Designing a small binder for an Asgard DUF3194 protein

An exposed strand edge offers backbone hydrogen bonds to any strand that lines up beside it, so side chains have to make one partner fit better than another. On this target, a DUF3194 domain-containing protein from the Asgard group, the strand lies next to a helix, and both mix greasy residues with acidic ones.

The target sequence is: MNTMARVTEIGLPQLTEEDIERLTEQCEEEITRFIFQMVPQKSIAELNVVCTLDLSDVLTLDVDLDITQKYDTGHSLDEILEQAAAHGQDWLERRLMEMKNK

The starting design, a 92-residue minibinder, is: GRLLLEAPRDPPRRRYTSFRFLVPADGDDDDWSAEFVFDADDELVRATRRRPATPEQRRAFVAAVERRFAPEPRLREQLLAAVRELEARLAR

Predicted structure:
Amino acid sequence: MNTMARVTEIGLPQLTEEDIERLTEQCEEEITRFIFQMVPQKSIAELNVVCTLDLSDVLTLDVDLDITQKYDTGHSLDEILEQAAAHGQDWLERRLMEMKNK
Amino acid sequence: GRLLLEAPRDPPRRRYTSFRFLVPADGDDDDWSAEFVFDADDELVRATRRRPATPEQRRAFVAAVERRFAPEPRLREQLLAAVRELEARLAR
Repeated sequence: MNTMARVTEIGLPQLTEEDIERLTEQCEEEITRFIFQMVPQKSIAELNVVCTLDLSDVLTLDVDLDITQKYDTGHSLDEILEQAAAHGQDWLERRLMEMKNK
Repeated sequence: GRLLLEAPRDPPRRRYTSFRFLVPADGDDDDWSAEFVFDADDELVRATRRRPATPEQRRAFVAAVERRFAPEPRLREQLLAAVRELEARLAR
């Protein structure tokens, strides 16, 4: 018997690099969708939504959001961005729990 | 006469940056997580966690921060210091 399997996982699902890319893009889409629901889209001059996901023995999720409006619409952008990031993070955690529990 | 112009109004802009870490637990222990939020001036404005980390979870977190932020030593130091402060408050 010549093969040894790597043993030891700490409760996180095993994901391929393709899975990680897909989840990252979906997380960005969820955040973007949330922002478009909360901020008048025609008022948006620039929107940058970047998520970075690393899944090893520690899950790391970076969320970087940047929005610029053409004019003030009276919205609390700080609160909206915080809520949008939380929405994406919650979505991702649920998705990972589903994959772990099958 | 001379026209006195108002300063141009900057367009509304906001930035939100956060880093979240989840360290799984062994057996019956709960997962440990921490989140760090920075404002537009790159100042740490929030650091949260739900419970004290075990020594194993703390070591895994430190290793993850060192891997992720190797090229950004100031940010790495800010995150590690914030965790030490949060842990010190819970130990009391």

The binder's first strand pairs with the target's strand from L59 to Q69, and several of its side chains reach the target's helix from L77 to E93. Every structure here is a computed model, and every gain or loss in binding is computed too, never measured. Each candidate is built on the current lead, initially the starting design, and compared with it. Changes always refer to the binder.

Is a candidate with P24→L and R46→L an improvement on the current lead? Prediction: No, it is a large step backward. The binder's loop residue P24 rests against target I10 and L12, while its R46 forms a salt bridge with target E82. Leucine supplies neither proline's rigidity nor arginine's charge. The candidate has no reliable placement, and either change could be responsible.

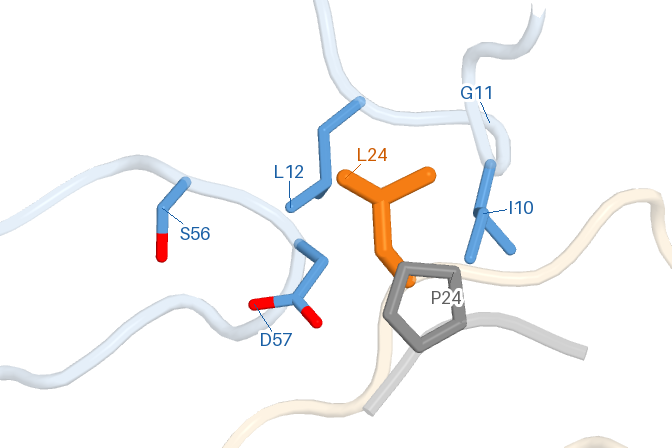
P24→L laid onto the earlier pose near target I10 and L12, with the old side chain gray, the new one orange and target residues blue. Dashes in these pictures mark polar contacts in a single prediction; some don't hold up in repeat predictions, and the text doesn't count them.

Is the effect of R46→G with A64→V enhancing, neutral or detrimental? Prediction: Strongly detrimental. Glycine cannot keep the bridge to target E82, and valine adds bulk where the binder's helix meets target V58. No convincing complex emerges. Losing R46 is common to both candidates so far, which is suggestive without being proof.

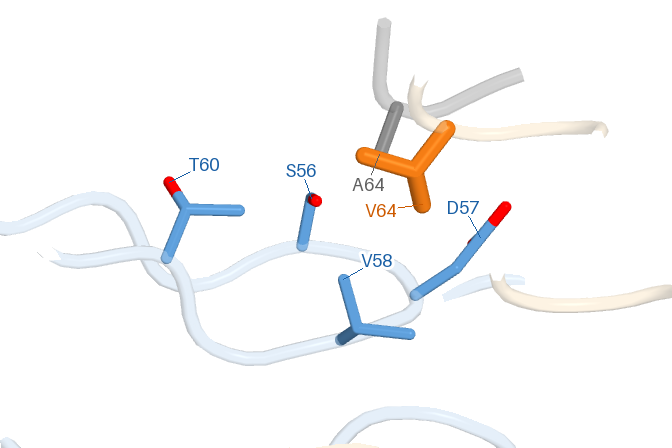
A64→V beside target D57, V58 and T60.

True or false: F21→W with P24→D favors binding. Prediction: False; it strongly disfavors binding. In the lead, the binder's F21 lies across target V58 and T60. This candidate enlarges that ring and puts a charge where P24 meets greasy target I10 and L12. Either could hurt, and the model cannot place the binder with confidence.

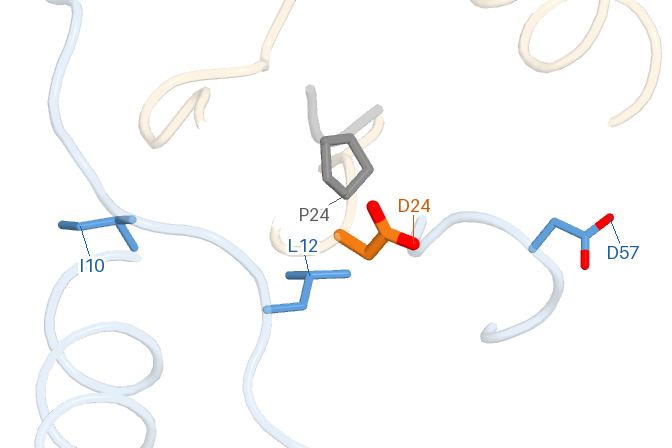
P24→D near target I10, L12 and D57.

Do R14→E and S18→H loosen the binder's hold? Prediction: Yes, greatly. The binder's R14 touches target L77 and pairs with D78, so glutamate would set acid against acid. Histidine also replaces the small serine that hydrogen-bonds to target Q89. Repulsion is a plausible culprit, but there is no dependable pose to inspect.

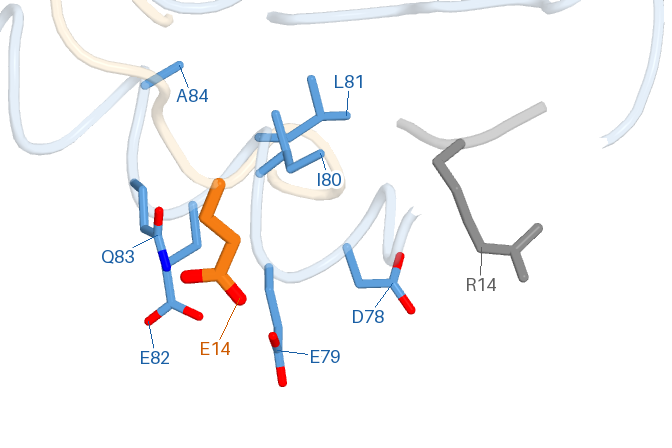
R14→E laid onto the earlier pose near target D78, L81 and E82.

True or false: Y16→F with A34→Y costs the binder some binding. Prediction: True, binding is lost. The binder's Y16 nestles among target L65, L81, E82 and A85. The candidate docks differently, with F16 against target E17, I20, E21 and T24 and its backbone bonded to L53. Binder position 34 makes no lasting contact before or after, and the contacts don't reveal what prompts the move.

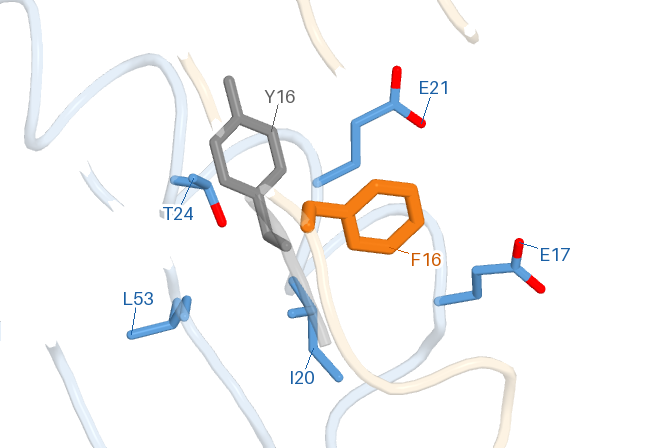
Y16→F near target E17, I20, E21, T24 and L53, with the old binder laid onto the new pose.

Does the pair A25→I and F61→Y improve on the current lead? Prediction: No, it falls far behind. The binder's A25 only grazes target I10, and its F61 only grazes target V58, yet no trustworthy pose survives. Such light contacts don't explain the loss; the larger side chains may disturb the binder's own packing.

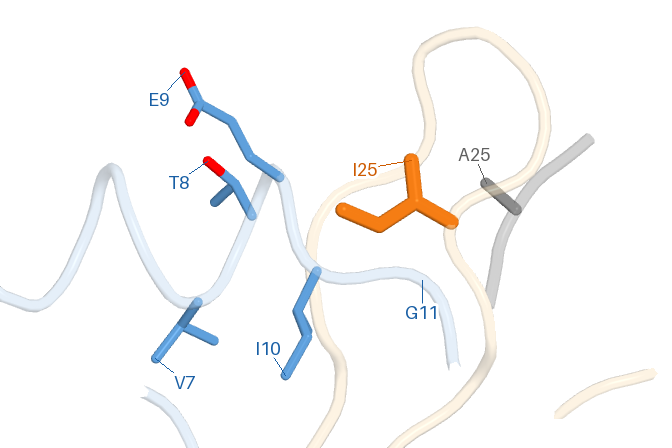
A25→I near target E9, I10 and G11.

How should we classify F21→W alone: enhancing, neutral or detrimental? Prediction: Strongly detrimental. This single change leaves the binder without a credible pose, suggesting that the spot over target V58 and T60 suits phenylalanine but not the larger indole. It could also account for the earlier loss with P24→D.

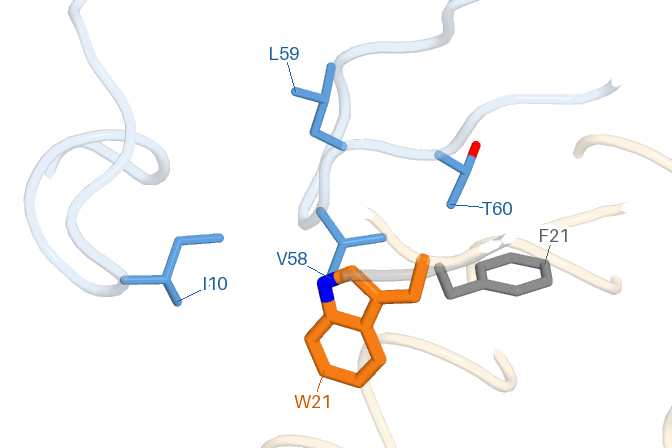
F21→W beside target V58, L59 and T60.

True or false: P12→G with Y16→L favors binding. Prediction: True. The binder's G12 keeps its backbone bond to target Q69 but gives up proline's packing on Q69, Y71 and D72. Its L16 stays bonded to target L65 and packs more narrowly, on L81 and E82, while binder V37 now reaches E82 too. A flexible loop or a compact leucine may let the strand settle better. Both changes enter the lead.

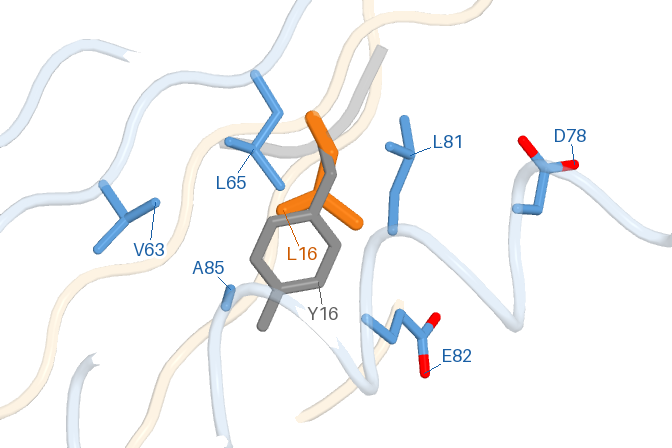
Y16→L among target L65, L81, E82 and A85.

Do S18→R and S33→D weaken the hold on the target? Prediction: Yes, considerably. The binder's R18 keeps the backbone bond to target V63 and reaches A85 and A86, but serine's hydrogen bond to Q89 goes. The pose shifts, and binder R20 loses a salt bridge to target D90. Position 33 has no steady contact either way, so any effect of its new charge is presumably indirect.

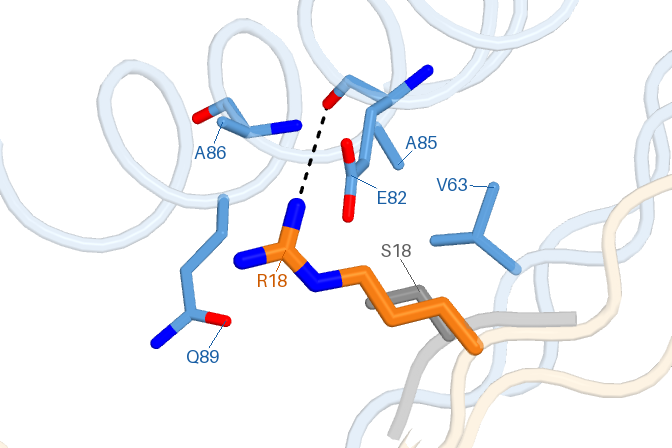
S18→R near target V63, A85, A86 and Q89.

True or false: S18→R with R49→V sacrifices some binding. Prediction: False; it gains binding. This time the binder's R18 lies along target A85, A86 and Q89 and hydrogen-bonds to Q89, a good use of a long chain with a polar tip. Binder position 49 stays off the interface. The same arginine appears in a loss and a gain, so its companion change evidently matters. This pair is carried forward.

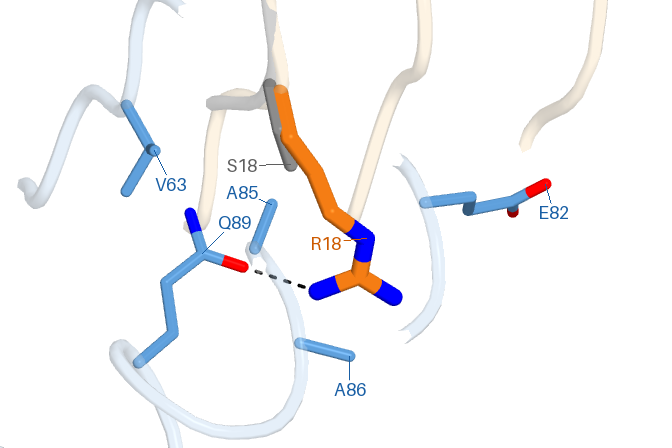
S18→R alongside target A85, A86 and Q89.

Is R14→K with R18→Y an improvement? Prediction: No, it is a step backward. The binder's K14 preserves arginine's contacts, including the bridge to target D78. Its Y18 packs on target V63, A85 and Q89 but no longer hydrogen-bonds to Q89. That makes tyrosine the likelier cause, though neither change is tested alone.

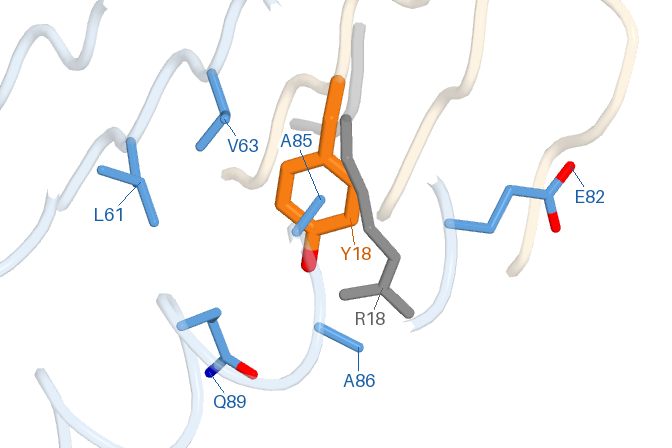
R18→Y near target V63, A85 and Q89.

Is V23→S enhancing, neutral or detrimental? Prediction: Strongly detrimental. The binder's V23 packs against target V58, and small, polar serine lets that contact go. The pose shifts, and binder R18 loses part of its contact with target Q89. This little hydrophobic patch seems to steady the strand well beyond its own position.

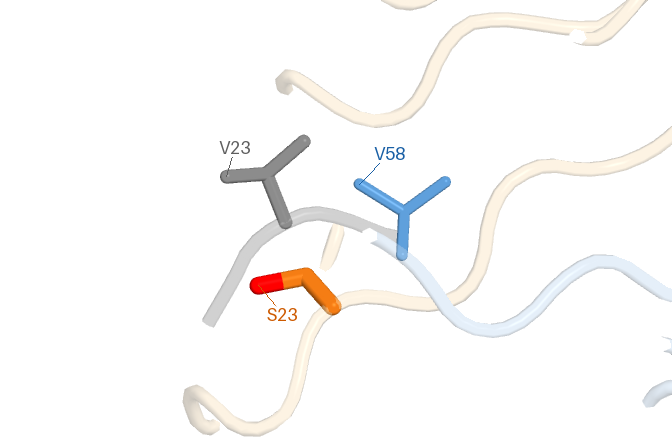
V23→S beside target V58.

True or false: F19→T favors binding. Prediction: True. The binder's F19 leans on target D62 but has no hydrogen-bond donor to offer its carboxylate. Threonine keeps the contact and adds that hydrogen bond, and its branched shape generally suits strands. As the only change, it earns the credit and joins the lead.

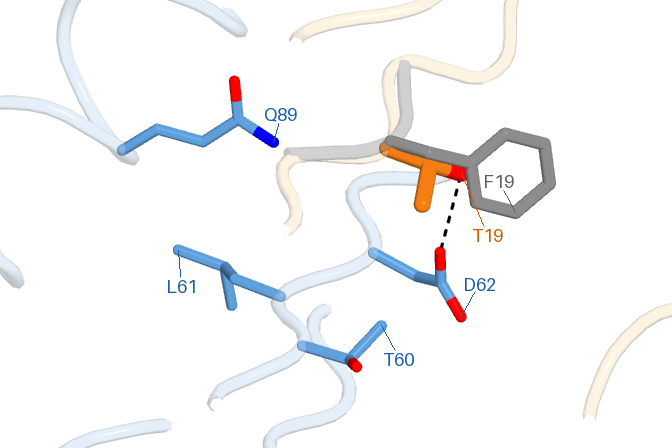
F19→T beside target T60 and D62.

Do R13→M and R18→W reduce the binder's grip? Prediction: Yes, sharply. Methionine cannot replace the salt bridge from binder R13 to target D66, and tryptophan puts a broad, rigid ring where R18 reaches target Q89. The model finds no secure arrangement, leaving the blame unassigned.

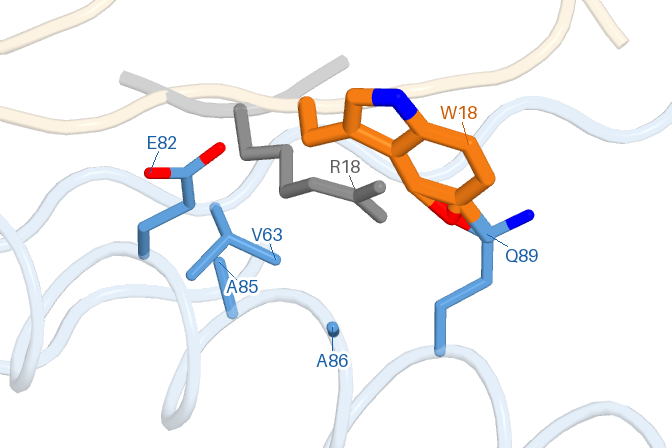
R18→W near target A85, A86 and Q89.

True or false: R20→A with L22→I costs binding. Prediction: False; binding improves. The binder's A20 keeps its backbone bond to target L61 but surrenders salt bridges to D90 and E93. Its I22 retains leucine's contacts with target L59 and E93 and adds Q89, which also gains a hydrogen bond from binder E35 while losing some contact with R18. Less crowding around Q89 may outweigh the lost bridges. Both changes are kept.

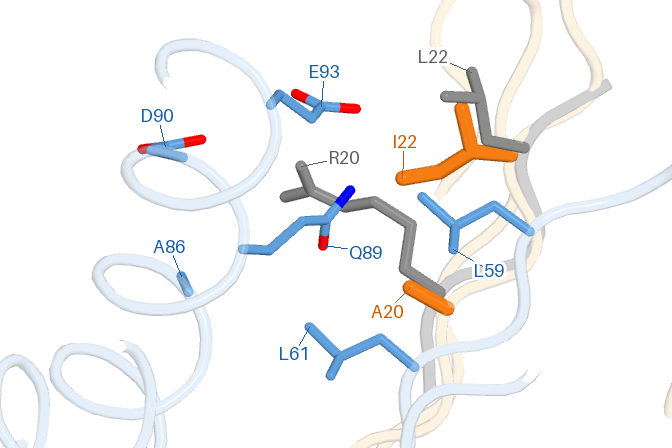
R20→A and L22→I near target L59, L61, Q89, D90 and E93.

Does A60→R improve on the current lead? Prediction: No, it is about on par. The binder's A60, on its helix, just brushes target D57 and V58. Arginine packs on D57 without forming a salt bridge, so proximity to an acid apparently adds little here. The lead keeps alanine.

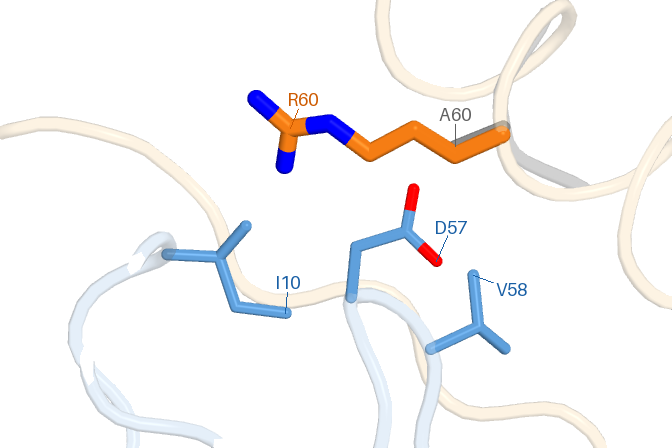
A60→R near target D57 and V58.

Is F21→M with F61→L enhancing, neutral or detrimental? Prediction: Strongly detrimental. The binder's M21 leaves target V58 and T60 for L61, Q89 and L92, and bonds to the backbone of target L61, suggesting that the strand has slipped out of register. Binder positions 23 and 61 also lose touch with V58. One or both phenylalanines may keep this end aligned.

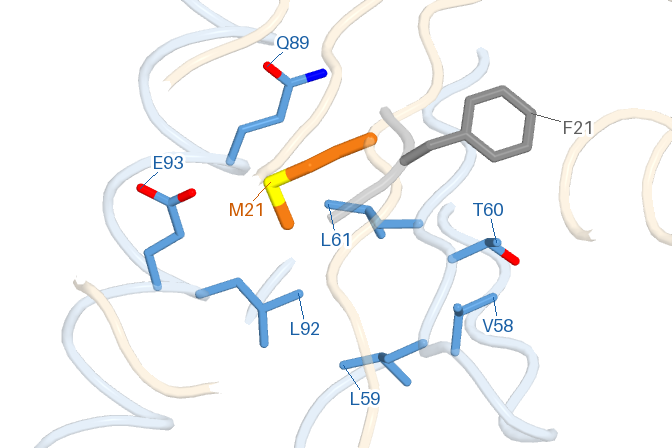
F21→M near target L61, Q89 and L92.

True or false: R18→V with V23→A favors binding. Prediction: False; it strongly disfavors binding. The binder's V18 touches target A85 but falls short of A86 and Q89, while A23 hardly reaches target V58. The pose shifts, and binder E35 loses its bond to Q89. This echoes V23→S, although both shortened side chains may contribute.

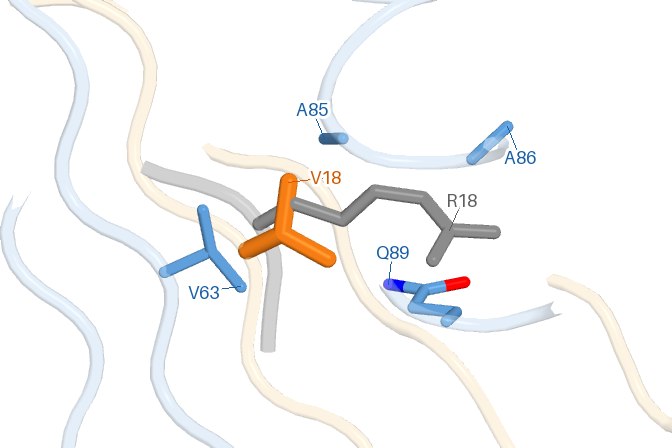
R18→V near target V63, A85 and Q89.

Do R14→L and F61→M loosen the hold? Prediction: Yes, by a wide margin. Leucine might still touch target L77, but it cannot pair with D78 as binder R14 does. Methionine removes a binder ring at the edge of target V58. With no well-defined complex, the two effects cannot be separated.

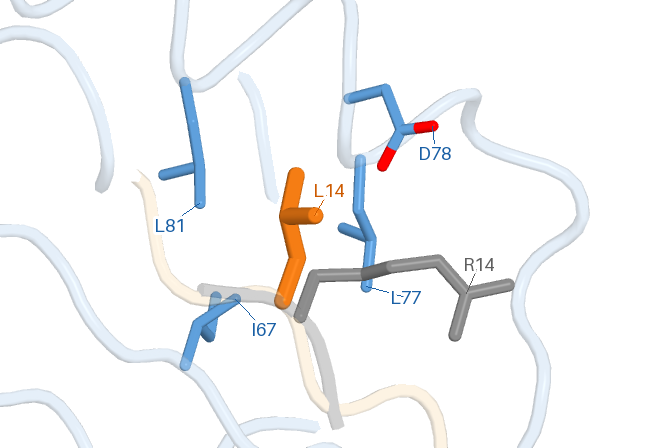
R14→L near target I67, L77 and D78.

The best design overall carries P12→G, Y16→L, S18→R, F19→T, R20→A, L22→I and R49→V. It is predicted to bind far better than the starting design, with a confidently modelled interface.

Its sequence is: GRLLLEAPRDPGRRRLTRTAFIVPADGDDDDWSAEFVFDADDELVRATVRRPATPEQRRAFVAAVERRFAPEPRLREQLLAAVRELEARLAR

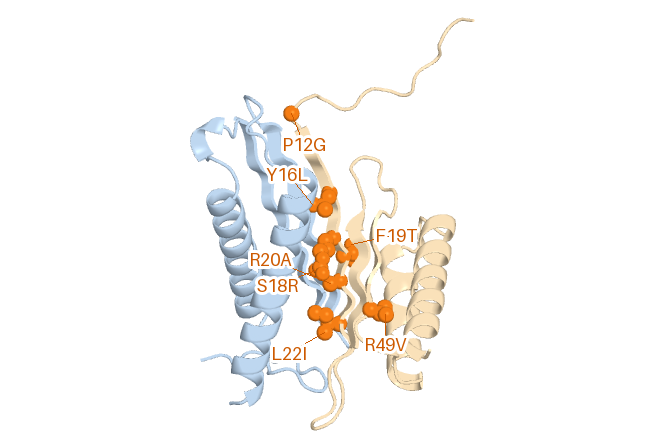
The whole final complex, with the target pale blue, the binder pale orange and side chains that differ from the start as orange spheres.

What does this target want? The predictions favor a strand whose backbone pairs with the target's from L59 to Q69, through the even binder positions from 12 to 22. At one end, they favor hydrophobic cover for target V58 from binder F21 and V23, with A64 alongside. In the middle, they favor a small hydrogen-bond donor at binder 19 for target D62. Facing the target's helix, the best model uses leucine at 16, a long polar arginine at 18, and alanine at 20 with isoleucine at 22, all introduced in paired changes.

The predictions also favor keeping positive charge at binder 13, 14 and 46, opposite target D66, D78 and E82, though those residues are only ever changed alongside others. Not every salt bridge is needed, as the pair that removes R20 shows. The clearest things to avoid are tryptophan at binder 21 and serine at 23. Aromatic rings at binder 18 and replacements for F61 also deserve caution, since every candidate carrying one is predicted to bind worse.